# Mutating a minibinder against a Rotaria HTH psq-type domain

The binder covered a largely helical surface of the target, an HTH psq-type domain-containing protein from unclassified Rotaria. This surface presented a pair of neighbouring arginines, a leucine, several polar residues, a lysine and part of a loop. All structures and binding outcomes reported here were computed predictions, and none was measured in an assay.

Target sequence: MASRHELTLQEKIQLIYDNKDGNGLSQRRLAEKYNISLGSVSNIVKRKTEYLNHYETNQNQNVKRK

Starting minibinder, 93 residues: SEFAEEIRLLERALRRAAENFTNKNPKAFMRAQMRVIKRLMEILKDDDSPEAKKLRRDLRVLLDFLEENRDDLDIDTLKMYKNDILEIIEEIQ

Here is the predicted structure of the unmutated complex.
Amino acid sequence: MASRHELTLQEKIQLIYDNKDGNGLSQRRLAEKYNISLGSVSNIVKRKTEYLNHYETNQNQNVKRK
Amino acid sequence: SEFAEEIRLLERALRRAAENFTNKNPKAFMRAQMRVIKRLMEILKDDDSPEAKKLRRDLRVLLDFLEENRDDLDIDTLKMYKNDILEIIEEIQ
């Protein structure tokens, strides 16, 4: 079955946490867990600093203000 | 089989490279990974099973990434790739 979904920011962050900077789940296991391609996992991990910064910014925003 | 001993030697070489180079010489660690990947692809080249085709595709993705990013790879990335390669080795055996 063709699986199309782009992971949400939260899912990408969880994937990065599961990877534990290379000390956790392998990329191949992450591809299975999140049902995405191995190449997609590699790209997410490559950009982990970008995603972590974006996530931190969202957490620092006052949600009640929105 | 003809490849069983070579696969064991490749696994040993990869683990030794991780021990010797991870914090000291990331480029040497990366080069060891690339050599192992290339040899595994050669070992699998004539296996037309779906399992081997998937393993070759995975090895190609790993190799292309290492080649494309060879000047920017950090230690965490290299450890991650080691784990993927070791998993593939286990699945071949």

The binder engaged through its third and fourth helices. On helix 3, Asp58, Val61 and Leu62 lay against target Leu38, while Phe65 and Asn69 reached target Lys46. On helix 4, Met80 and Tyr81 met target Gln27, and Asp84, Glu87, Ile88 and Glu91 gathered around target Arg28. Each design was made from, and compared with, the best one so far, called the incumbent.

## E87W

The model indicated that E87W greatly weakened the interface. Binder Glu87 had hydrogen-bonded to target Ser26 and formed salt bridges with target Arg28 and Arg29. With tryptophan, the binder could not be placed reliably, probably because a bulky neutral ring could not replace that charge pairing.

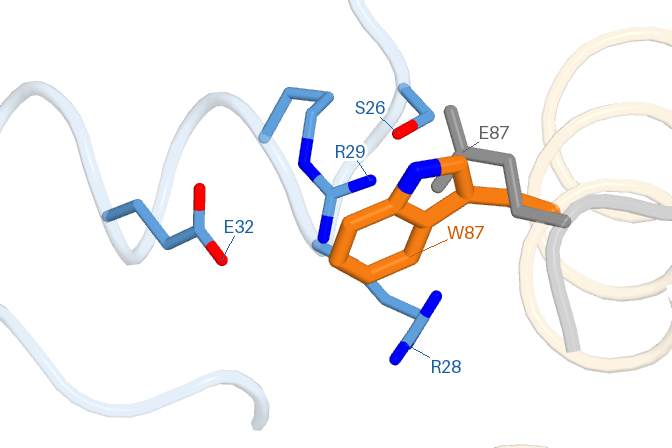
E87W overlaid on the earlier pose near target Ser26, Arg28 and Arg29, with the old side chain gray, the new one orange and target residues blue. The close-ups each come from a single predicted structure, whose polar contacts are dashed; the text counts only contacts that most of the models share.

## D58N/E87T/E91D

D58N/E87T/E91D was predicted to make the design bind far worse. All three original binder residues had formed salt bridges with target Arg28, and both glutamates also reached target Arg29. No dependable binding mode remained. Removing two charges and shortening the third side chain plausibly left the arginines poorly matched, although the individual effects were not separated.

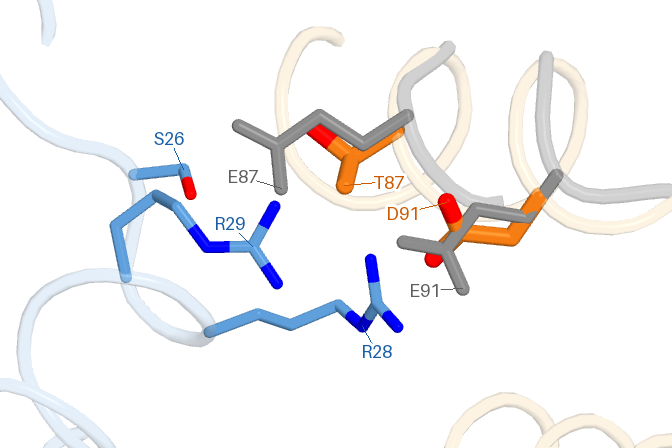
E87T and E91D overlaid on the earlier pose, with target Ser26, Arg28 and Arg29.

## D72N

With D72N, predicted binding stayed about the same. Neither aspartate nor asparagine at this binder loop position made a lasting target contact, so the charge appeared dispensable in this setting. The starting design remained the incumbent.

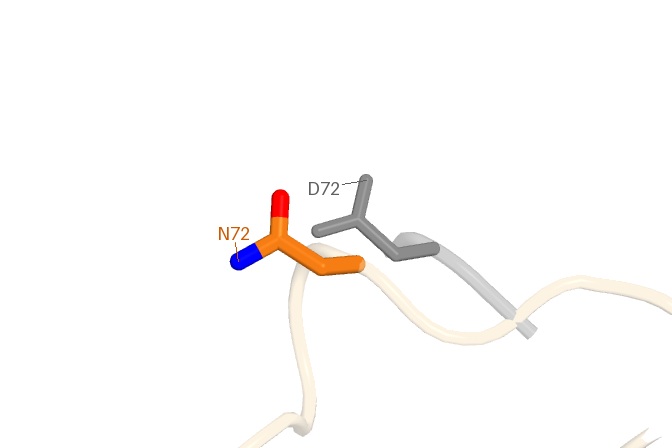
D72N, with no target residue near enough to be drawn.

## N23P/P50A/Y81K

N23P/P50A/Y81K stabilized the modelled complex and became the incumbent. Binder positions 23, in a loop, and 50, on helix 3, had no persistent target contact before or after. Binder Tyr81 had rested against target Gln27 and hydrogen-bonded to target Ser42, whereas Lys81 hydrogen-bonded to both.

Binder Met80 shifted from target Gln27 to target Asp21 and Gly22. Binder Asp76 lost both an unfavorable approach to target Asp21 and a salt bridge with target Lys48. A flexible polar side chain at binder position 81 may have suited its polar partners, but no mutation was tested alone.

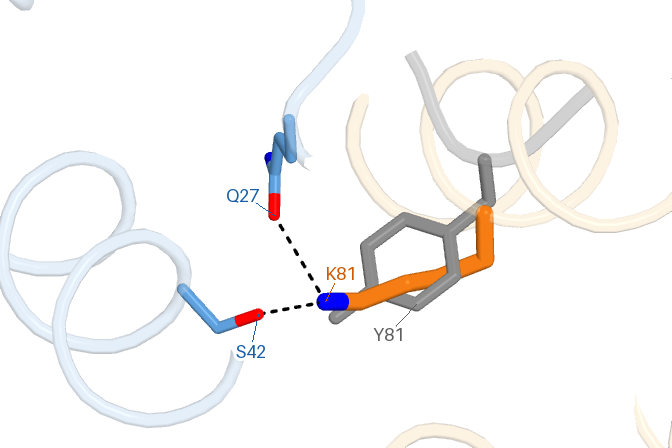
Y81K with target Gln27 and Ser42.

## L62F/D84L/E87R

L62F/D84L/E87R appeared to diminish predicted affinity sharply. Binder Leu62 had only grazed target Leu38, but binder Asp84 had hydrogen-bonded to the backbone of target Arg28, and binder Glu87 had paired with both arginines. The new complex was too uncertain to interpret. Leucine's side chain cannot accept a hydrogen bond, and an added arginine would face like charges, so either could have contributed.

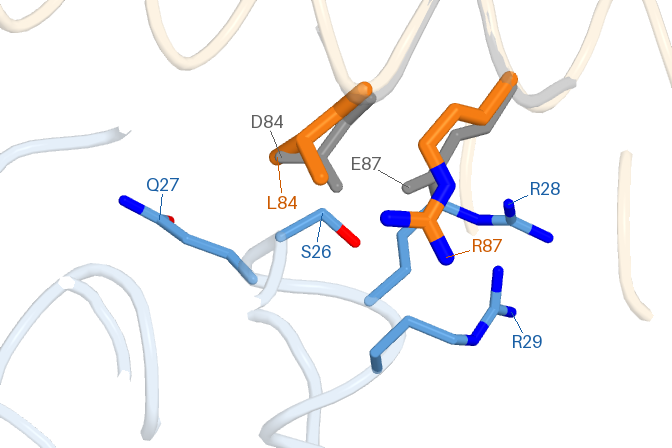
E87R and D84L overlaid on the earlier pose, with target Ser26, Gln27, Arg28 and Arg29.

## K54I/D72N/D84N

According to the model, K54I/D72N/D84N severely weakened the interface. On the binder, Lys54 of helix 3 had sat near the like charge of target Arg28, and Asp72 had brushed target Lys46. Despite removal of that possible repulsion at Arg28, no trustworthy placement emerged. Binder Asn84 may have accepted the backbone hydrogen bond less well than aspartate, though the accompanying mutations prevented firm attribution.

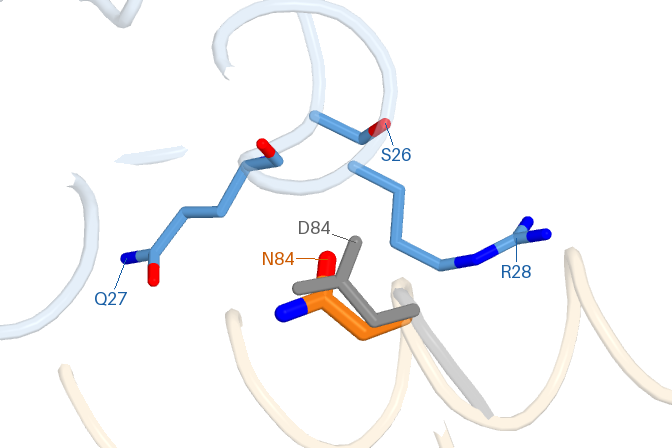
D84N overlaid on the earlier pose, with target Ser26, Gln27 and Arg28.

## N69D/D84Q

The design carrying N69D/D84Q was expected to bind far worse. Binder Asn69 had hydrogen-bonded to target Lys46, and binder Asp84 to the backbone of target Arg28. The new contacts could not be assigned. Glutamine, longer and neutral, may have fitted poorly against that backbone, but an effect of N69D was not excluded.

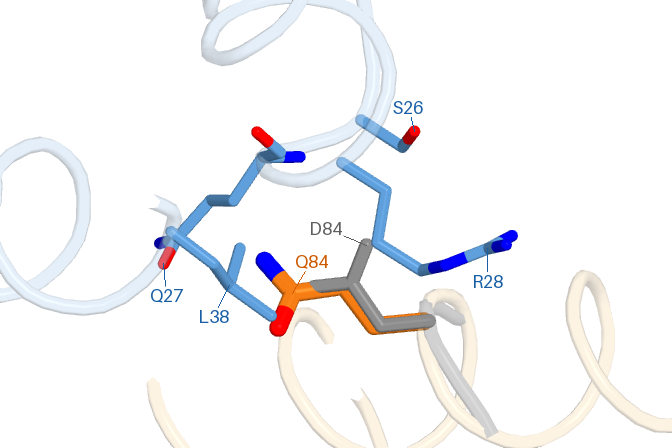
D84Q overlaid on the earlier pose, with target Ser26, Gln27, Arg28 and Leu38.

## K54Y/F65M/E87D

With K54Y/F65M/E87D, computed binding fell steeply. Binder Lys54 had been near target Arg28, binder Phe65 against target Ser42, and binder Glu87 bonded to target Ser26, Arg28 and Arg29. The model found no convincing arrangement. Because Asp87 kept the charge, its shorter reach, the lost ring at position 65 and the added bulk at position 54 were all possible causes.

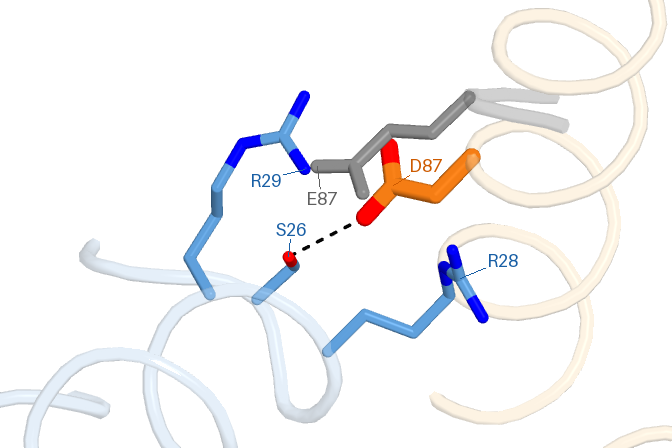
E87D with target Ser26, Arg28 and Arg29.

## M80A

M80A strongly destabilized the predicted complex. Binder Met80 had nestled against target Asp21, Gly22 and Val45, whereas alanine only skimmed target Gln27. This single mutation suggested that a long, flexible side chain was needed to fill the space between the target's loop and helix.

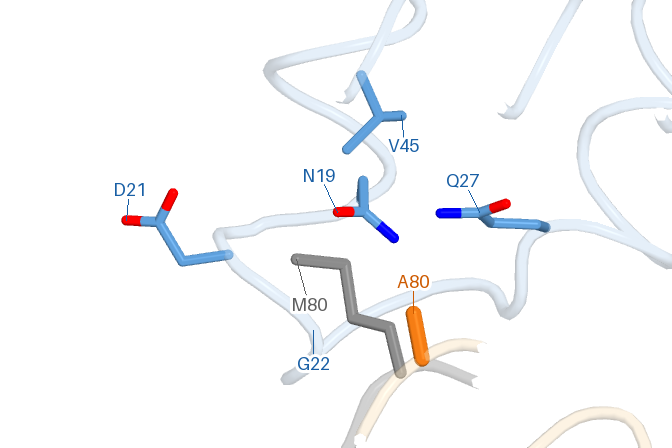
M80A with target Asn19, Asp21, Gly22, Gln27 and Val45.

## D58W/V61A

D58W/V61A seemed to reduce modelled affinity greatly. Both binder residues had contacted target Leu38, and Asp58 had also formed a salt bridge with target Arg28. The binder's position became uncertain. Tryptophan removed a complementary charge and may have crowded the site, while alanine offered less nonpolar surface.

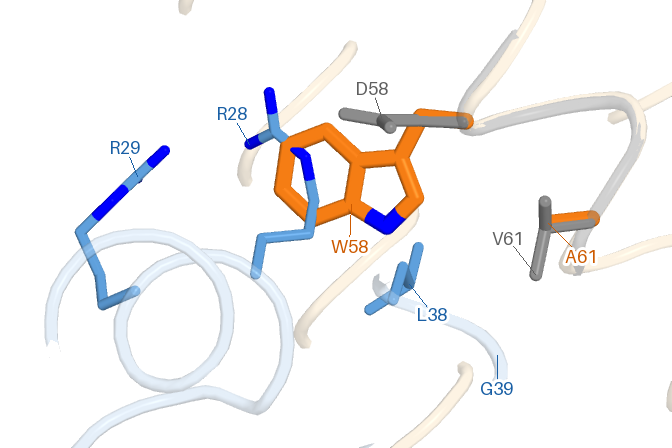
D58W and V61A overlaid on the earlier pose, with target Arg28, Arg29, Leu38 and Gly39.

## F65N/M80L/I88Q

The model gave F65N/M80L/I88Q a much weaker interface. Binder Phe65 had covered target Ser42, binder Met80 the target loop and Val45, and binder Ile88 target Arg28. No reliable complex was obtained. Two polar replacements and a shorter, branched leucine probably disrupted packing, in unknown proportions.

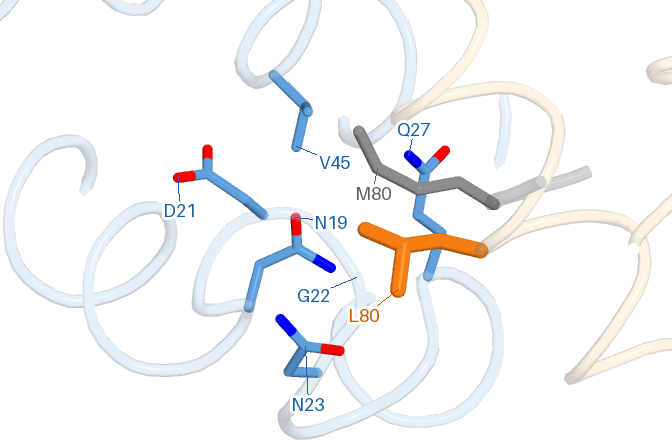
M80L overlaid on the earlier pose, with target Asp21, Gly22, Gln27 and Val45.

## T77D

T77D made the design bind better in the prediction, and it became the incumbent. Binder Thr77, on helix 4, had made no sustained target contact, but aspartate lay against target Lys46 and formed a salt bridge with it. Binder Asp72 gained a salt bridge and a backbone hydrogen bond to the same lysine, while binder Asn69 lost its hydrogen bond. Surrounding this positive charge with acidic groups likely explained the gain.

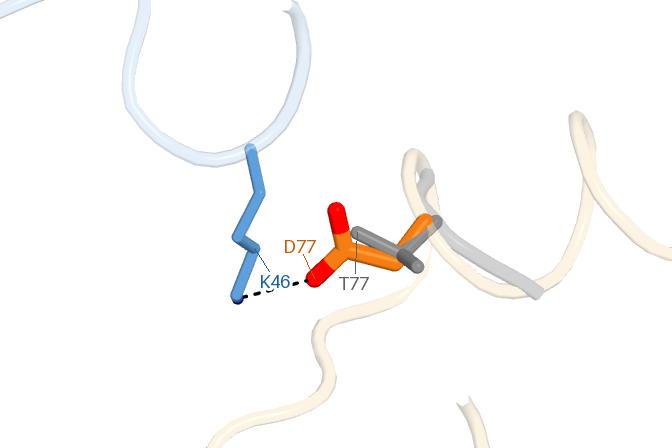
T77D with target Lys46.

## V61A/K81Q

With V61A/K81Q, predicted binding rose, and both mutations were carried forward. Binder Ala61 kept the contact with target Leu38, whereas binder Gln81 gave up the hydrogen bonds to target Gln27 and Ser42 and touched them only lightly. Binder Asp58, Leu62 and Asn69 gained packing against target Arg28, Leu38 and Lys46, respectively.

The smaller side chains may have let helix 3 settle closer, although neither could be credited alone. The tolerance of alanine here also pointed to tryptophan as the likelier problem in D58W/V61A.

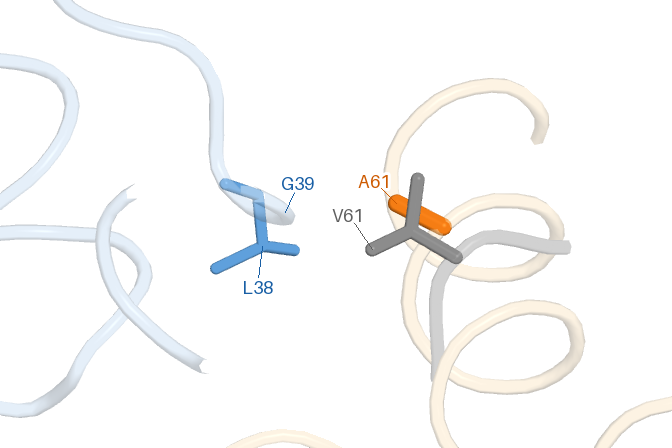
V61A with target Leu38 and Gly39.

## A61E

A61E seemed to leave predicted affinity essentially intact, and the incumbent was retained. Binder Glu61 still lay against target Leu38 and added hydrogen bonds to the backbone of target Leu38 and Gly39. However, binder Asp58 lost its packing against target Arg28, and binder Asn83 lost its hydrogen bond to the backbone of target Gly22. The gains and losses may have cancelled.

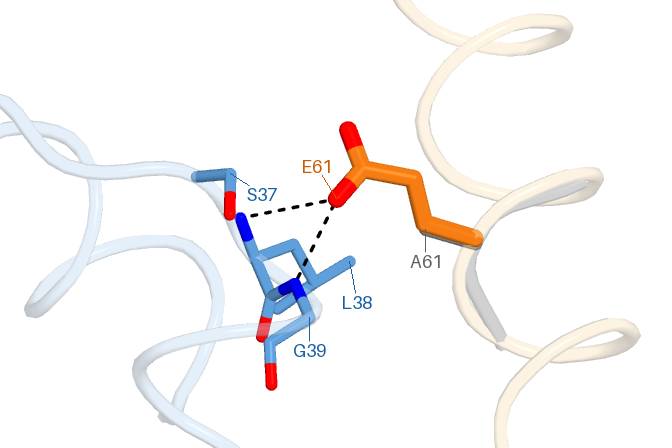
A61E with target Ser37, Leu38 and Gly39.

## L73Y/N83H/E91W

In the model, L73Y/N83H/E91W weakened the interface drastically. Binder Leu73, in a loop, had scarcely reached target Lys46, but binder Asn83 had bonded to target Gly22, and binder Glu91 to target Arg28 and Arg29. The binding geometry was left unresolved. Lost polar contacts, the bulk of the new rings, or both could have been responsible.

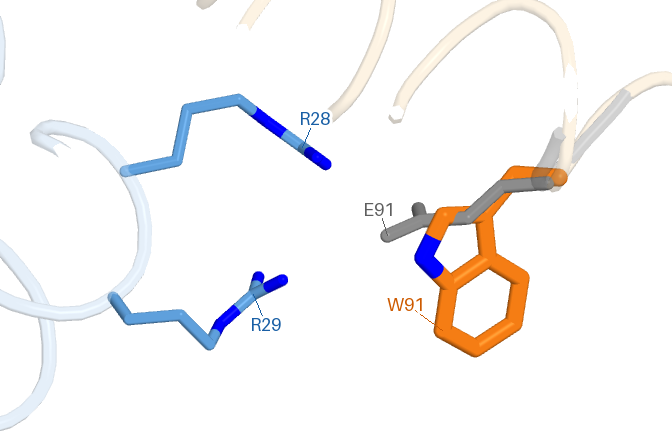
E91W overlaid on the earlier pose, with target Arg28 and Arg29.

## K54R/F65V/L73V

K54R/F65V/L73V was computed to make the design bind far worse. Binder Arg54 stayed near the target arginines but lacked the salt bridge that Lys54 had made with target Glu32. Binder Val65 touched target Ser42 but, unlike phenylalanine, missed target Lys46, and the slight contact from binder position 73 disappeared.

Target Lys46 also lost the backbone hydrogen bond with binder Asp72 and packing with binder Asp77, although binder Asn69 traded packing for a hydrogen bond. Looser enclosure of this lysine plausibly contributed.

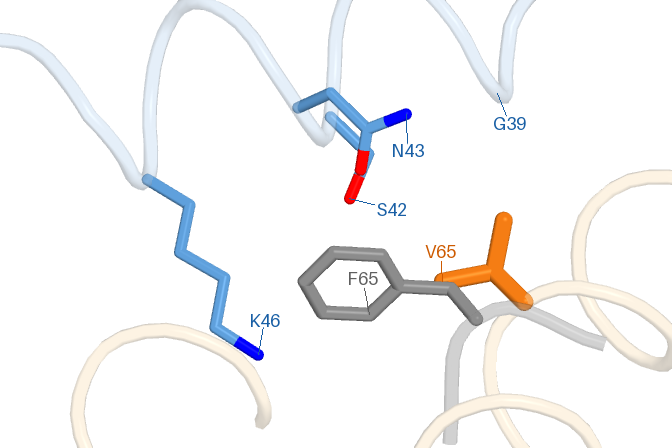
F65V with target Gly39, Ser42, Asn43 and Lys46.

## Final design and target preferences

The best design was the one produced by V61A/K81Q, which differed from the start by N23P/P50A/V61A/T77D/Y81Q. It was predicted to bind far better than the starting design, and its interface was modelled with confidence.

Final sequence: SEFAEEIRLLERALRRAAENFTPKNPKAFMRAQMRVIKRLMEILKDDDSAEAKKLRRDLRALLDFLEENRDDLDIDDLKMQKNDILEIIEEIQ

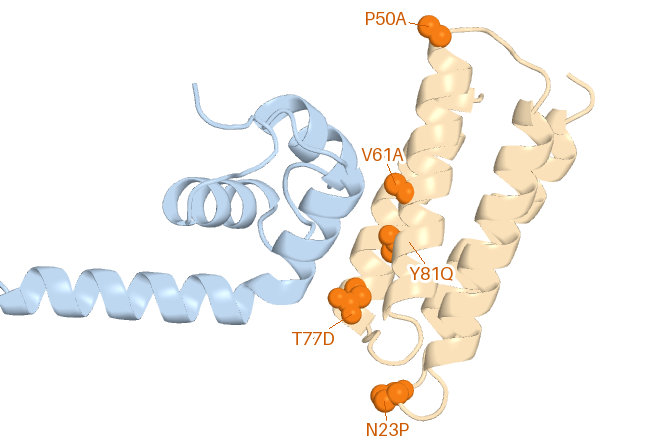
The final complex, with the target pale blue, the binder pale orange and side chains that differ from the start as orange spheres.

The predictions favored acidic binder residues facing the target's basic sites: Asp58, Glu87 and Glu91 at the Arg28/Arg29 pair, and Asp77, supported by Asp72, at Lys46. They also favored keeping binder Asp84 against the backbone of target Gln27 and Arg28. Binder Met80 supplied long nonpolar packing, accompanied by aromatic Phe65 and aliphatic Ile88, although positions 58, 65, 84, 88 and 91 were changed only in combinations.

Binder position 61 accepted alanine or glutamate beside target Leu38, and position 81 accepted flexible polar residues. The predictions disfavored designs that neutralized, reversed or shortened the acids around the target arginines, replaced them with bulky rings, or trimmed the packing side chains at binder positions 65 and 80.